Side-chain swaps in a nanobody against a Nocardia YbaB/EbfC family protein

The target was a YbaB/EbfC family nucleoid-associated protein from Nocardia: MDQWKREGLLNANNGLRNQIEDLLDTFQRQQTRLAETYRQLEETRIRAESADRSVAATVDAGGVLTDLSLTPSALRKSPDELARAIVETVTQAAEHAREHQQKFVSPATEDLEEVADLSDLVPEVPDLRDIRTFLRGDRNPPQ

The starting nanobody, numbered sequentially along its chain, was: EVQLVESGGGVVQPGGSLRLSCVASRIISSLDLMAWYRQTPGNQRDWLATIDNDGIAAYADSVKGRFTVSRDNAKNTVYLQMNSLRPEDTALYYCRDQNGEYWGQGTLVTVSS

In silico complex, binder last:
């Protein structure tokens, strides 16, 4: 290998090393933000009330019901009316959880797009775009 | 730059209530997510609650049912209503723009018999 080809290979290798180092730095920042986000999400509770405030539901960040409160006025409803009020209130709490998750997670996931580009370059790296979609509660649009 | 000023702290007996206020130097309706944290000496700041610009609130499980966050965008103010206070709620309470770098100076809450 002659001198000018060796210098070209060394320059290309340094450029790749710098790109890998930048991606690793991005990944480390994402790990820290992701750990903080997971901790806060584990503790998160979101409450919603029915219009007459007779039913209150609390869900976790994933929309799973963790608490249900009924007032005495709720117990004066027919079983069908009460069941509908509960479903509507739980659904509202779950919708609020999804909206909160989207706003809370969005800055924490901005760097995942850079790491997803790494998965295109290094096949052993998991595709973190699926993790971003889960954390946001979104579905990817058709493209 | 956003400046945040907390107020409403003080000394209260166990079981009492306090309402904290956080006034922003900018229109807070442009701030998507406002948060309350607290800190005891020697410990990291603990997240308590967040509220978005539509008024949707989320709480840490440790304070659910006792603390309520609200916002009044017309007054550029976020509130934390604290009920059924316990001695372990004694801390310096901060508000922040959750996604920003700025914190207020904090307001001290002391719960003692």
């Amino acid at each position: 290998m002659d001198q000018w080809k060796r210098e070209g290979l060394l320059n290309a290798n340094n450029g790749l090393r710098n790109q890998i180092e930048d991606l690793l730095d991005t990944f480390q920042r994402q790990q820290t933000r992701l750990a903080e986000t997971y901790r806060q999400l584990e503790e998160t509770r979101i409450r919603a009330e029915s219009a007459d405030r007779s039913v209150a539901a609390t869900v976790d960040a994933g929309g799973v019901l963790t608490d249900l409160s009924l007032t005495p006025s709720a117990l004066r409803k027919s079983p069908d009316e009460l069941a509908r009020a509960i479903v509507e209130t739980v659904t509202q709490a779950a919708e609020h959880a999804r909206e909160h998750q989207q706003k809370f997670v969005s800055p924490a996931t901005e760097d995942l797009e850079e790491v997803a580009d790494l998965s295109d370059l290094v096949p052993e790296v998991p595709d973190l775009r699926d993790i971003r979609t889960f954390l946001r509660g979104d579905r990817n649009p058709p493209q | 730059e956003v400046q945040l000023v907390e107020s409403g702290g003080g000394v209260v007996q166990p079981g009492g209530s306090l309402r904290l206020s956080c006034v922003a130097s900018r229109i807070i309706s442009s701030l998507d997510l406002m948060a309350w944290y607290r800190q005891t000496p020697g410990n990291q700041r603990d997240w308590l609650a967040t509220i978005d610009n539509d008024g949707i609130a989320a709480y840490a499980d440790s304070v659910k049912g006792r603390f309520t966050v609200s916002r009044d965008n017309a007054k550029n103010t976020v509130y934390l209503q604290m009920n059924s206070l316990r001695p372990e709620d004694t801390a310096l309470y901060y508000c922040r723009d959750q996604n920003g770098e700025y914190w207020g100076q904090g307001t001290l809450v002391t719960v003692s018999s």

All structures and effects on binding described here were computational predictions, not measurements.

The first step combined T50I and I56Y in the binder's CDR2, and the pair ranked lower than the starting design. T50 had donated or accepted a hydrogen bond at target H100, while I56 had rested against H96 and E99 on the same target helix. The variant could not be placed reliably on the target. Loss of the threonine hydroxyl or the bulk of tyrosine may have been responsible, but the two were not separated. The starting design remained the incumbent.

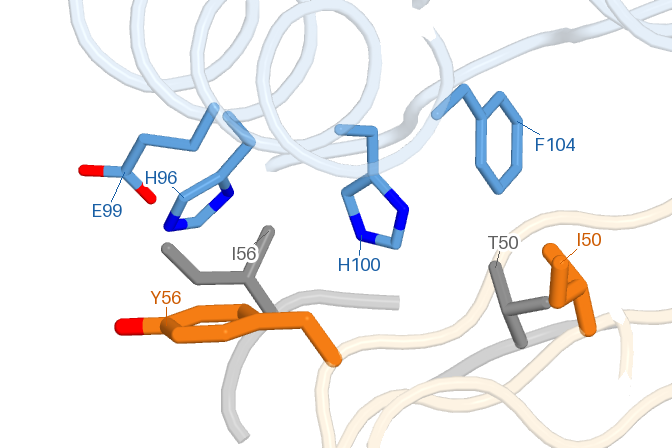
T50I and I56Y, with old side chains in gray, new ones in orange, and target H96, E99, H100 and F104 in blue. Throughout, dashed lines are the polar contacts of just the one model drawn; some don't hold up in repeat predictions, and the text doesn't count them.

Y59S, also in CDR2, was predicted to be beneficial and was carried forward. Both residues made the same main-chain hydrogen bond with R45 on a target strand, so the ring was not needed for that link. Elsewhere, binder N99 gained a hydrogen bond to the backbone of target K103. A smaller side chain may have let the nanobody settle differently, although the local contacts did not explain the gain.

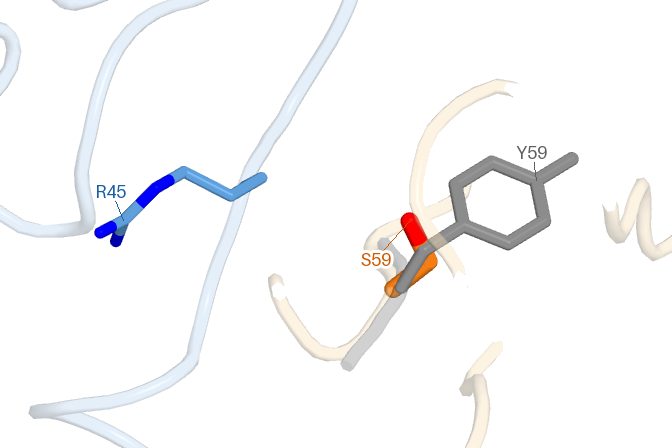
Y59S beside target R45.

With N53E in CDR2, the modelled interaction was essentially unchanged. A hydrogen bond to target K103 became a salt bridge, but pairing the charges brought no net advantage, perhaps because a long, flexible glutamate is costly to hold in place. The swap was not kept.

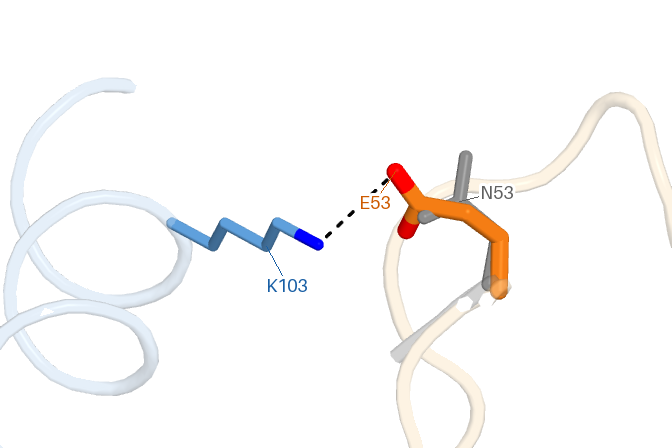
N53E beside target K103.

Next door, D54L ranked lower than the incumbent and was dropped. Aspartate and leucine each only grazed target K103, so direct contacts offered little explanation. A negative charge near the lysine may have helped even without close pairing, and leucine could not supply one.

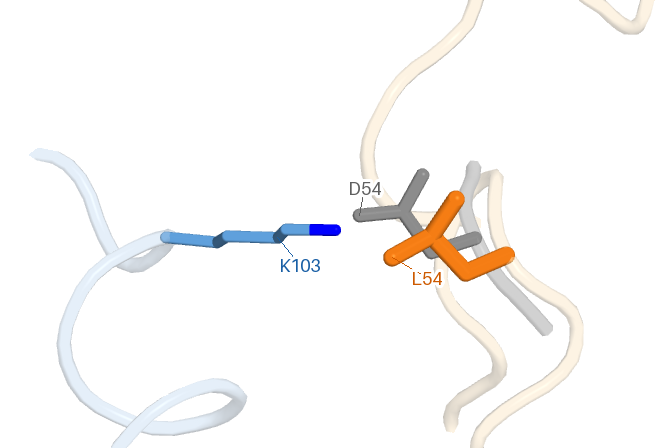
D54L shown with target K103.

D54Y, at the same position, was predicted to be deleterious. Tyrosine lay against target K103 more fully than aspartate had, but binder N99 lost its hydrogen bond to that lysine's backbone. Both uncharged replacements had now fared worse, suggesting that charge mattered more here than contact area. D54 stayed.

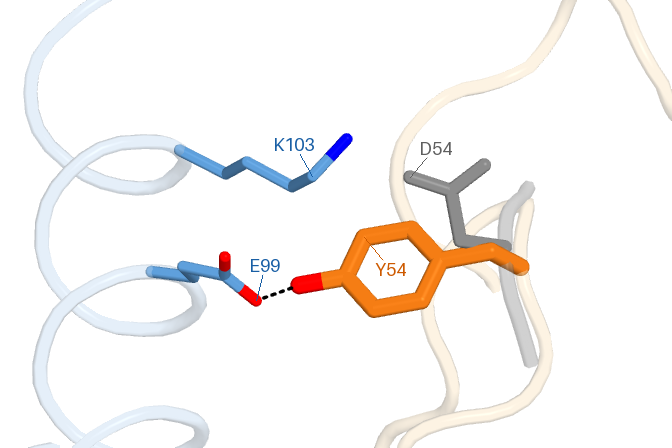
D54Y near target E99 and K103.

The CDR2 swap D52E made the modelled interaction weaker and was discarded. D52 had both leaned on target K103 and formed a salt bridge with it, whereas the glutamate variant gave no dependable binding geometry. Because the charge was conserved, the extra methylene was the likely difficulty.

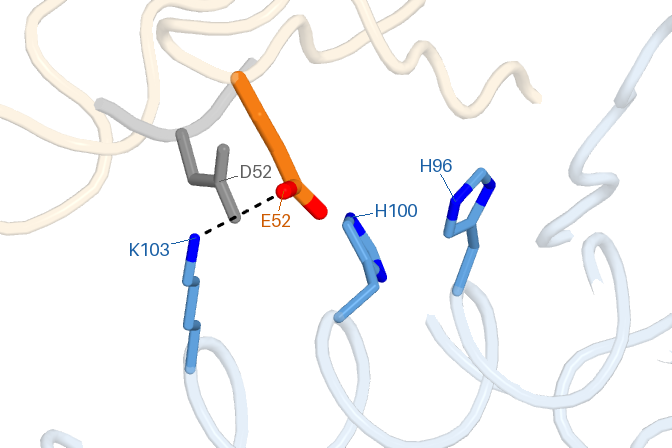
D52E with target H96, H100 and K103.

The next step paired D32E in CDR1 with N53D in CDR2, and the result ranked higher, becoming the incumbent. Binder position 32 gave up its salt bridge with target K103 and kept only a glancing contact, while position 53 went from a hydrogen bond to a salt bridge with that lysine. Aspartate may have placed the charge better than glutamate had at position 53, but neither swap was tested alone.

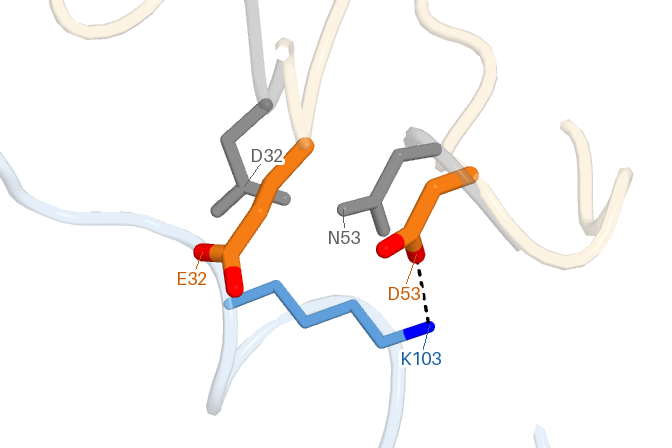
D32E and N53D around target K103.

After I56A in CDR2, the modelled interaction became much weaker. Isoleucine had packed against target H96, whereas alanine merely brushed target H100. The framework also loosened, as binder D61 lost its main-chain hydrogen bond with target E43 and binder K64 lost its packing against target R45. I56 thus appeared to steady the interface beyond its own neighbourhood, and it was retained.

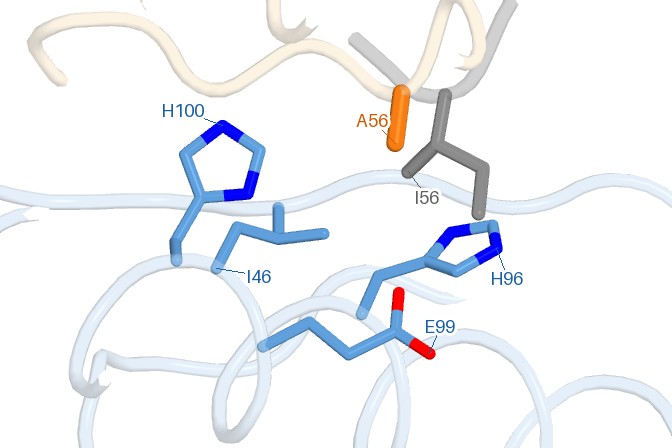
I56A among target I46, H96, E99 and H100.

Together, E32D in CDR1 and S59A in CDR2 were predicted to be neutral, and the incumbent stood. The shorter acid lost its marginal contact with target K103, and alanine preserved the backbone hydrogen bond with target R45. Unless opposing effects cancelled, neither the length of E32 nor the hydroxyl of S59 contributed much.

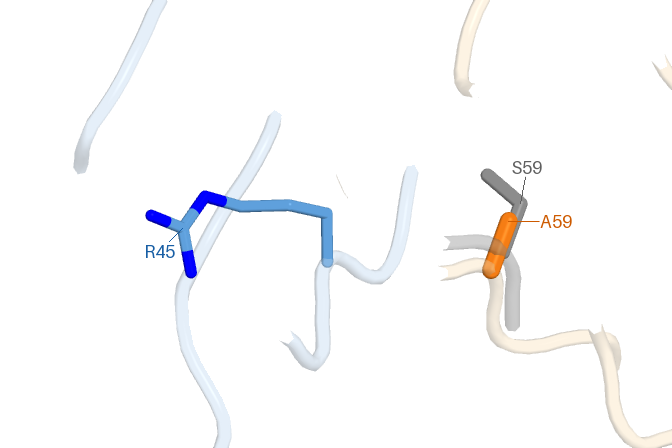
S59A next to target R45.

A variant carrying I56T and S59Y in CDR2 ranked lower and was set aside. Threonine still lay against target H96, and tyrosine kept the main-chain link to target R45, so the contacts showed no clear cause. The result agreed with the earlier preferences for isoleucine at 56 and a small residue at 59, without showing which mattered here.

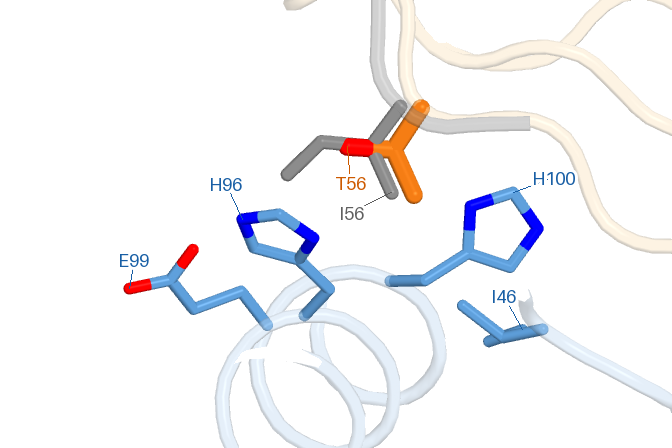
I56T with target I46, H96, E99 and H100.

In CDR3, N99S ranked about level with the incumbent and was not adopted. Asparagine had hydrogen-bonded to the backbone of target K103 and V105 and had packed against V105. Serine made no lasting contact with the target, which suggested that those interactions had been worth little, possibly because water could satisfy the same polar groups.

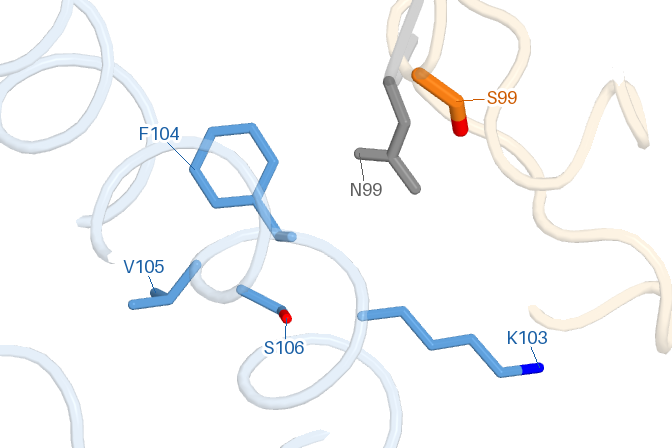
N99S alongside target K103, F104, V105 and S106.

T50R in CDR2 made the modelled interaction stronger, and this variant became the incumbent. In the preceding design, threonine had simply rested on target H100. Arginine hydrogen-bonded to target Q40, T44, H100 and Q101 and packed against H100 and F104. Its length and its guanidinium group, a versatile hydrogen-bond donor, probably suited it to bridging these separate stretches of the target. Binder D52 and I56 also gained packing against target H100, and D52 added a hydrogen bond to it.

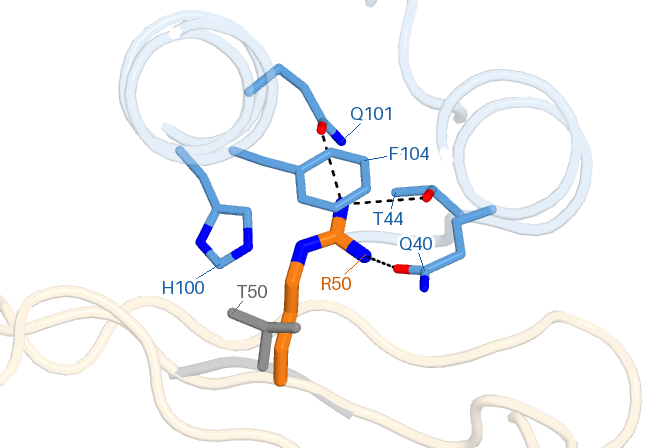
T50R with target Q40, T44, H100, Q101 and F104.

The CDR1 swaps L31I and L33M were jointly predicted to be beneficial, and both were kept. Neither residue at position 31 engaged the target consistently. Methionine at 33 retained leucine's packing against target K103 and F104 and extended it to H100, although binder D52 lost its salt bridge with K103. The reach of the flexible, unbranched methionine was a plausible explanation, but an indirect effect of I31 on the loop could not be excluded.

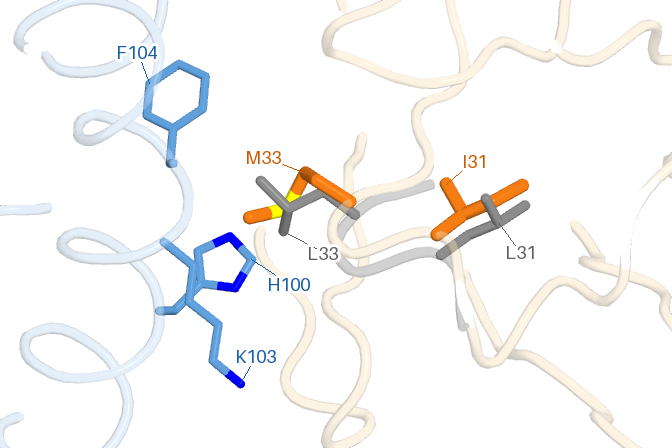
L31I and L33M shown with target H100, K103 and F104.

A58T in CDR2 ranked far lower and was rejected. Alanine had sat against target I46 and H100. Threonine kept those contacts, reached target T44 and hydrogen-bonded to H100, and binder D52 regained its salt bridge with target K103. These additions did not account for the loss. One possibility was that a branched, polar side chain fitted poorly in the space between the target's strand and helix.

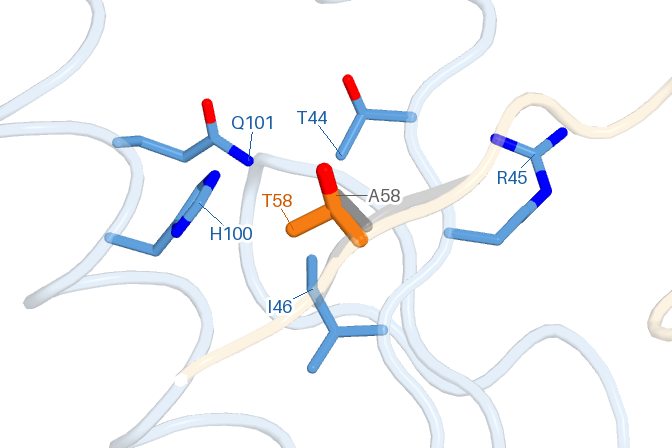
A58T among target T44, R45, I46, H100 and Q101.

For N99F in CDR3, the predicted effect was strongly deleterious. In the incumbent, N99 by then hydrogen-bonded to target R33 and lay against target P107, but with phenylalanine no trustworthy arrangement of the complex emerged. Since serine had been tolerated in an earlier design, the large aromatic ring was a likelier cause than the loss of asparagine's contacts. N99 was left in place.

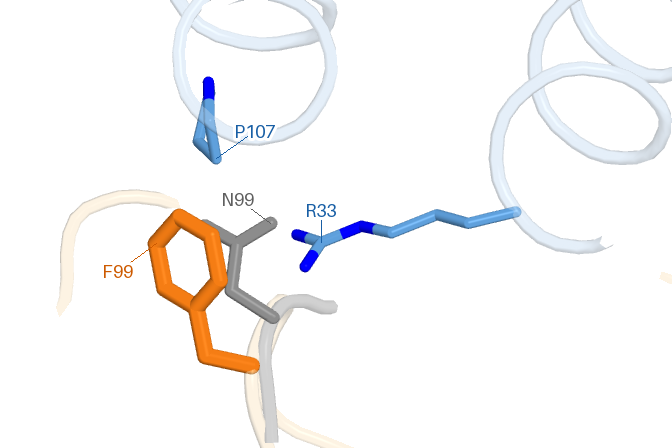
N99F laid onto the earlier design's pose, near target R33 and P107.

I51L in CDR2 left the modelled interaction about as strong as before and was not carried forward. Both isomers made only slight contact with target H100, consistent with a position that contributed little directly to the interface.

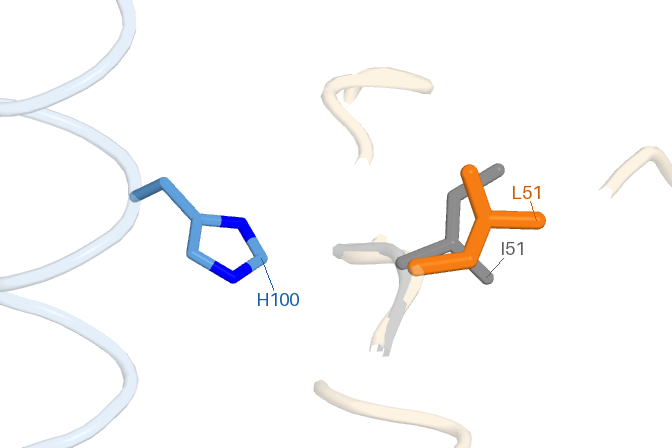
I51L near target H100.

Combining R50T with A58G in CDR2 gave a design that ranked far lower, so the incumbent was retained. Threonine kept a hydrogen bond to target H100 and packing against F104, but lost arginine's bonds to Q40, T44 and Q101. Glycine only skimmed target T44, R45, I46 and H100, and binder D52 lost its hold on H100. New contacts of binder D52, I56 and Q98 with target K103, E99 and Q40, respectively, did not compensate. The earlier gain from T50R implicated the loss of arginine, while the cost of removing the alanine methyl was not isolated.

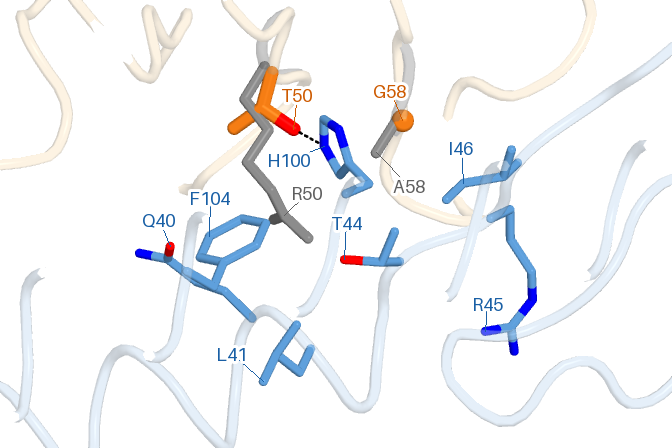
R50T and A58G with target Q40, T44, R45, I46, H100 and F104.

The best design overall carried L31I, D32E, L33M, T50R, N53D and Y59S. It ranked far higher than the starting nanobody, and its interface was predicted with confidence. Its sequence was: EVQLVESGGGVVQPGGSLRLSCVASRIISSIEMMAWYRQTPGNQRDWLARIDDDGIAASADSVKGRFTVSRDNAKNTVYLQMNSLRPEDTALYYCRDQNGEYWGQGTLVTVSS

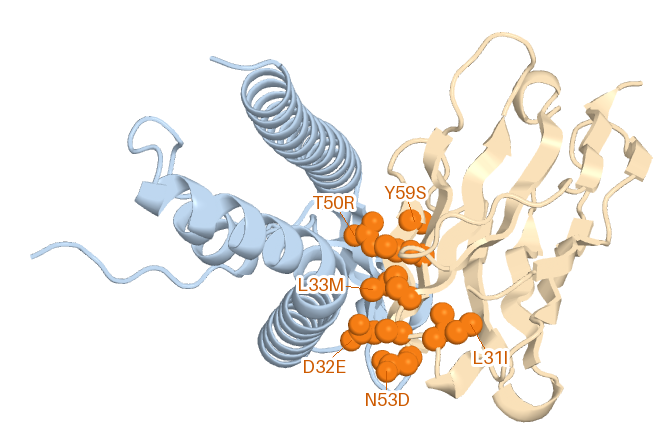
The whole final complex, with the target in pale blue, the binder in pale orange and the side chains that differ from the start as orange spheres.

Taken together, the predictions favored a binder that covered the target helix around H100, K103 and F104 while also holding the segment from Q40 to I46. Arginine at binder position 50 linked the two regions through hydrogen bonds. Hydrophobic side chains surrounded it, with methionine at 33 (introduced together with I31), isoleucine at 56 and a compact alanine at 58. Near target K103, the preferred design had short acidic side chains at binder positions 52, 53 and 54. Binder S59 and D61 supplied main-chain hydrogen bonds to target R45 and E43, with a small side chain favored at 59. The binder's framework residues Y37, W47, D61 and K64 and its CDR3 residue Q98 all contacted the target, but their side-chain preferences were not tested.

The predictions argued against lengthening binder D52, replacing D54 with a hydrophobic or aromatic residue, shrinking I56, enlarging A58, giving up R50 or placing a bulky ring at position 99. They appeared to favor side chains of suitable size and charge over added contacts as such, since both Y54 and T58 touched more of the target and still ranked lower.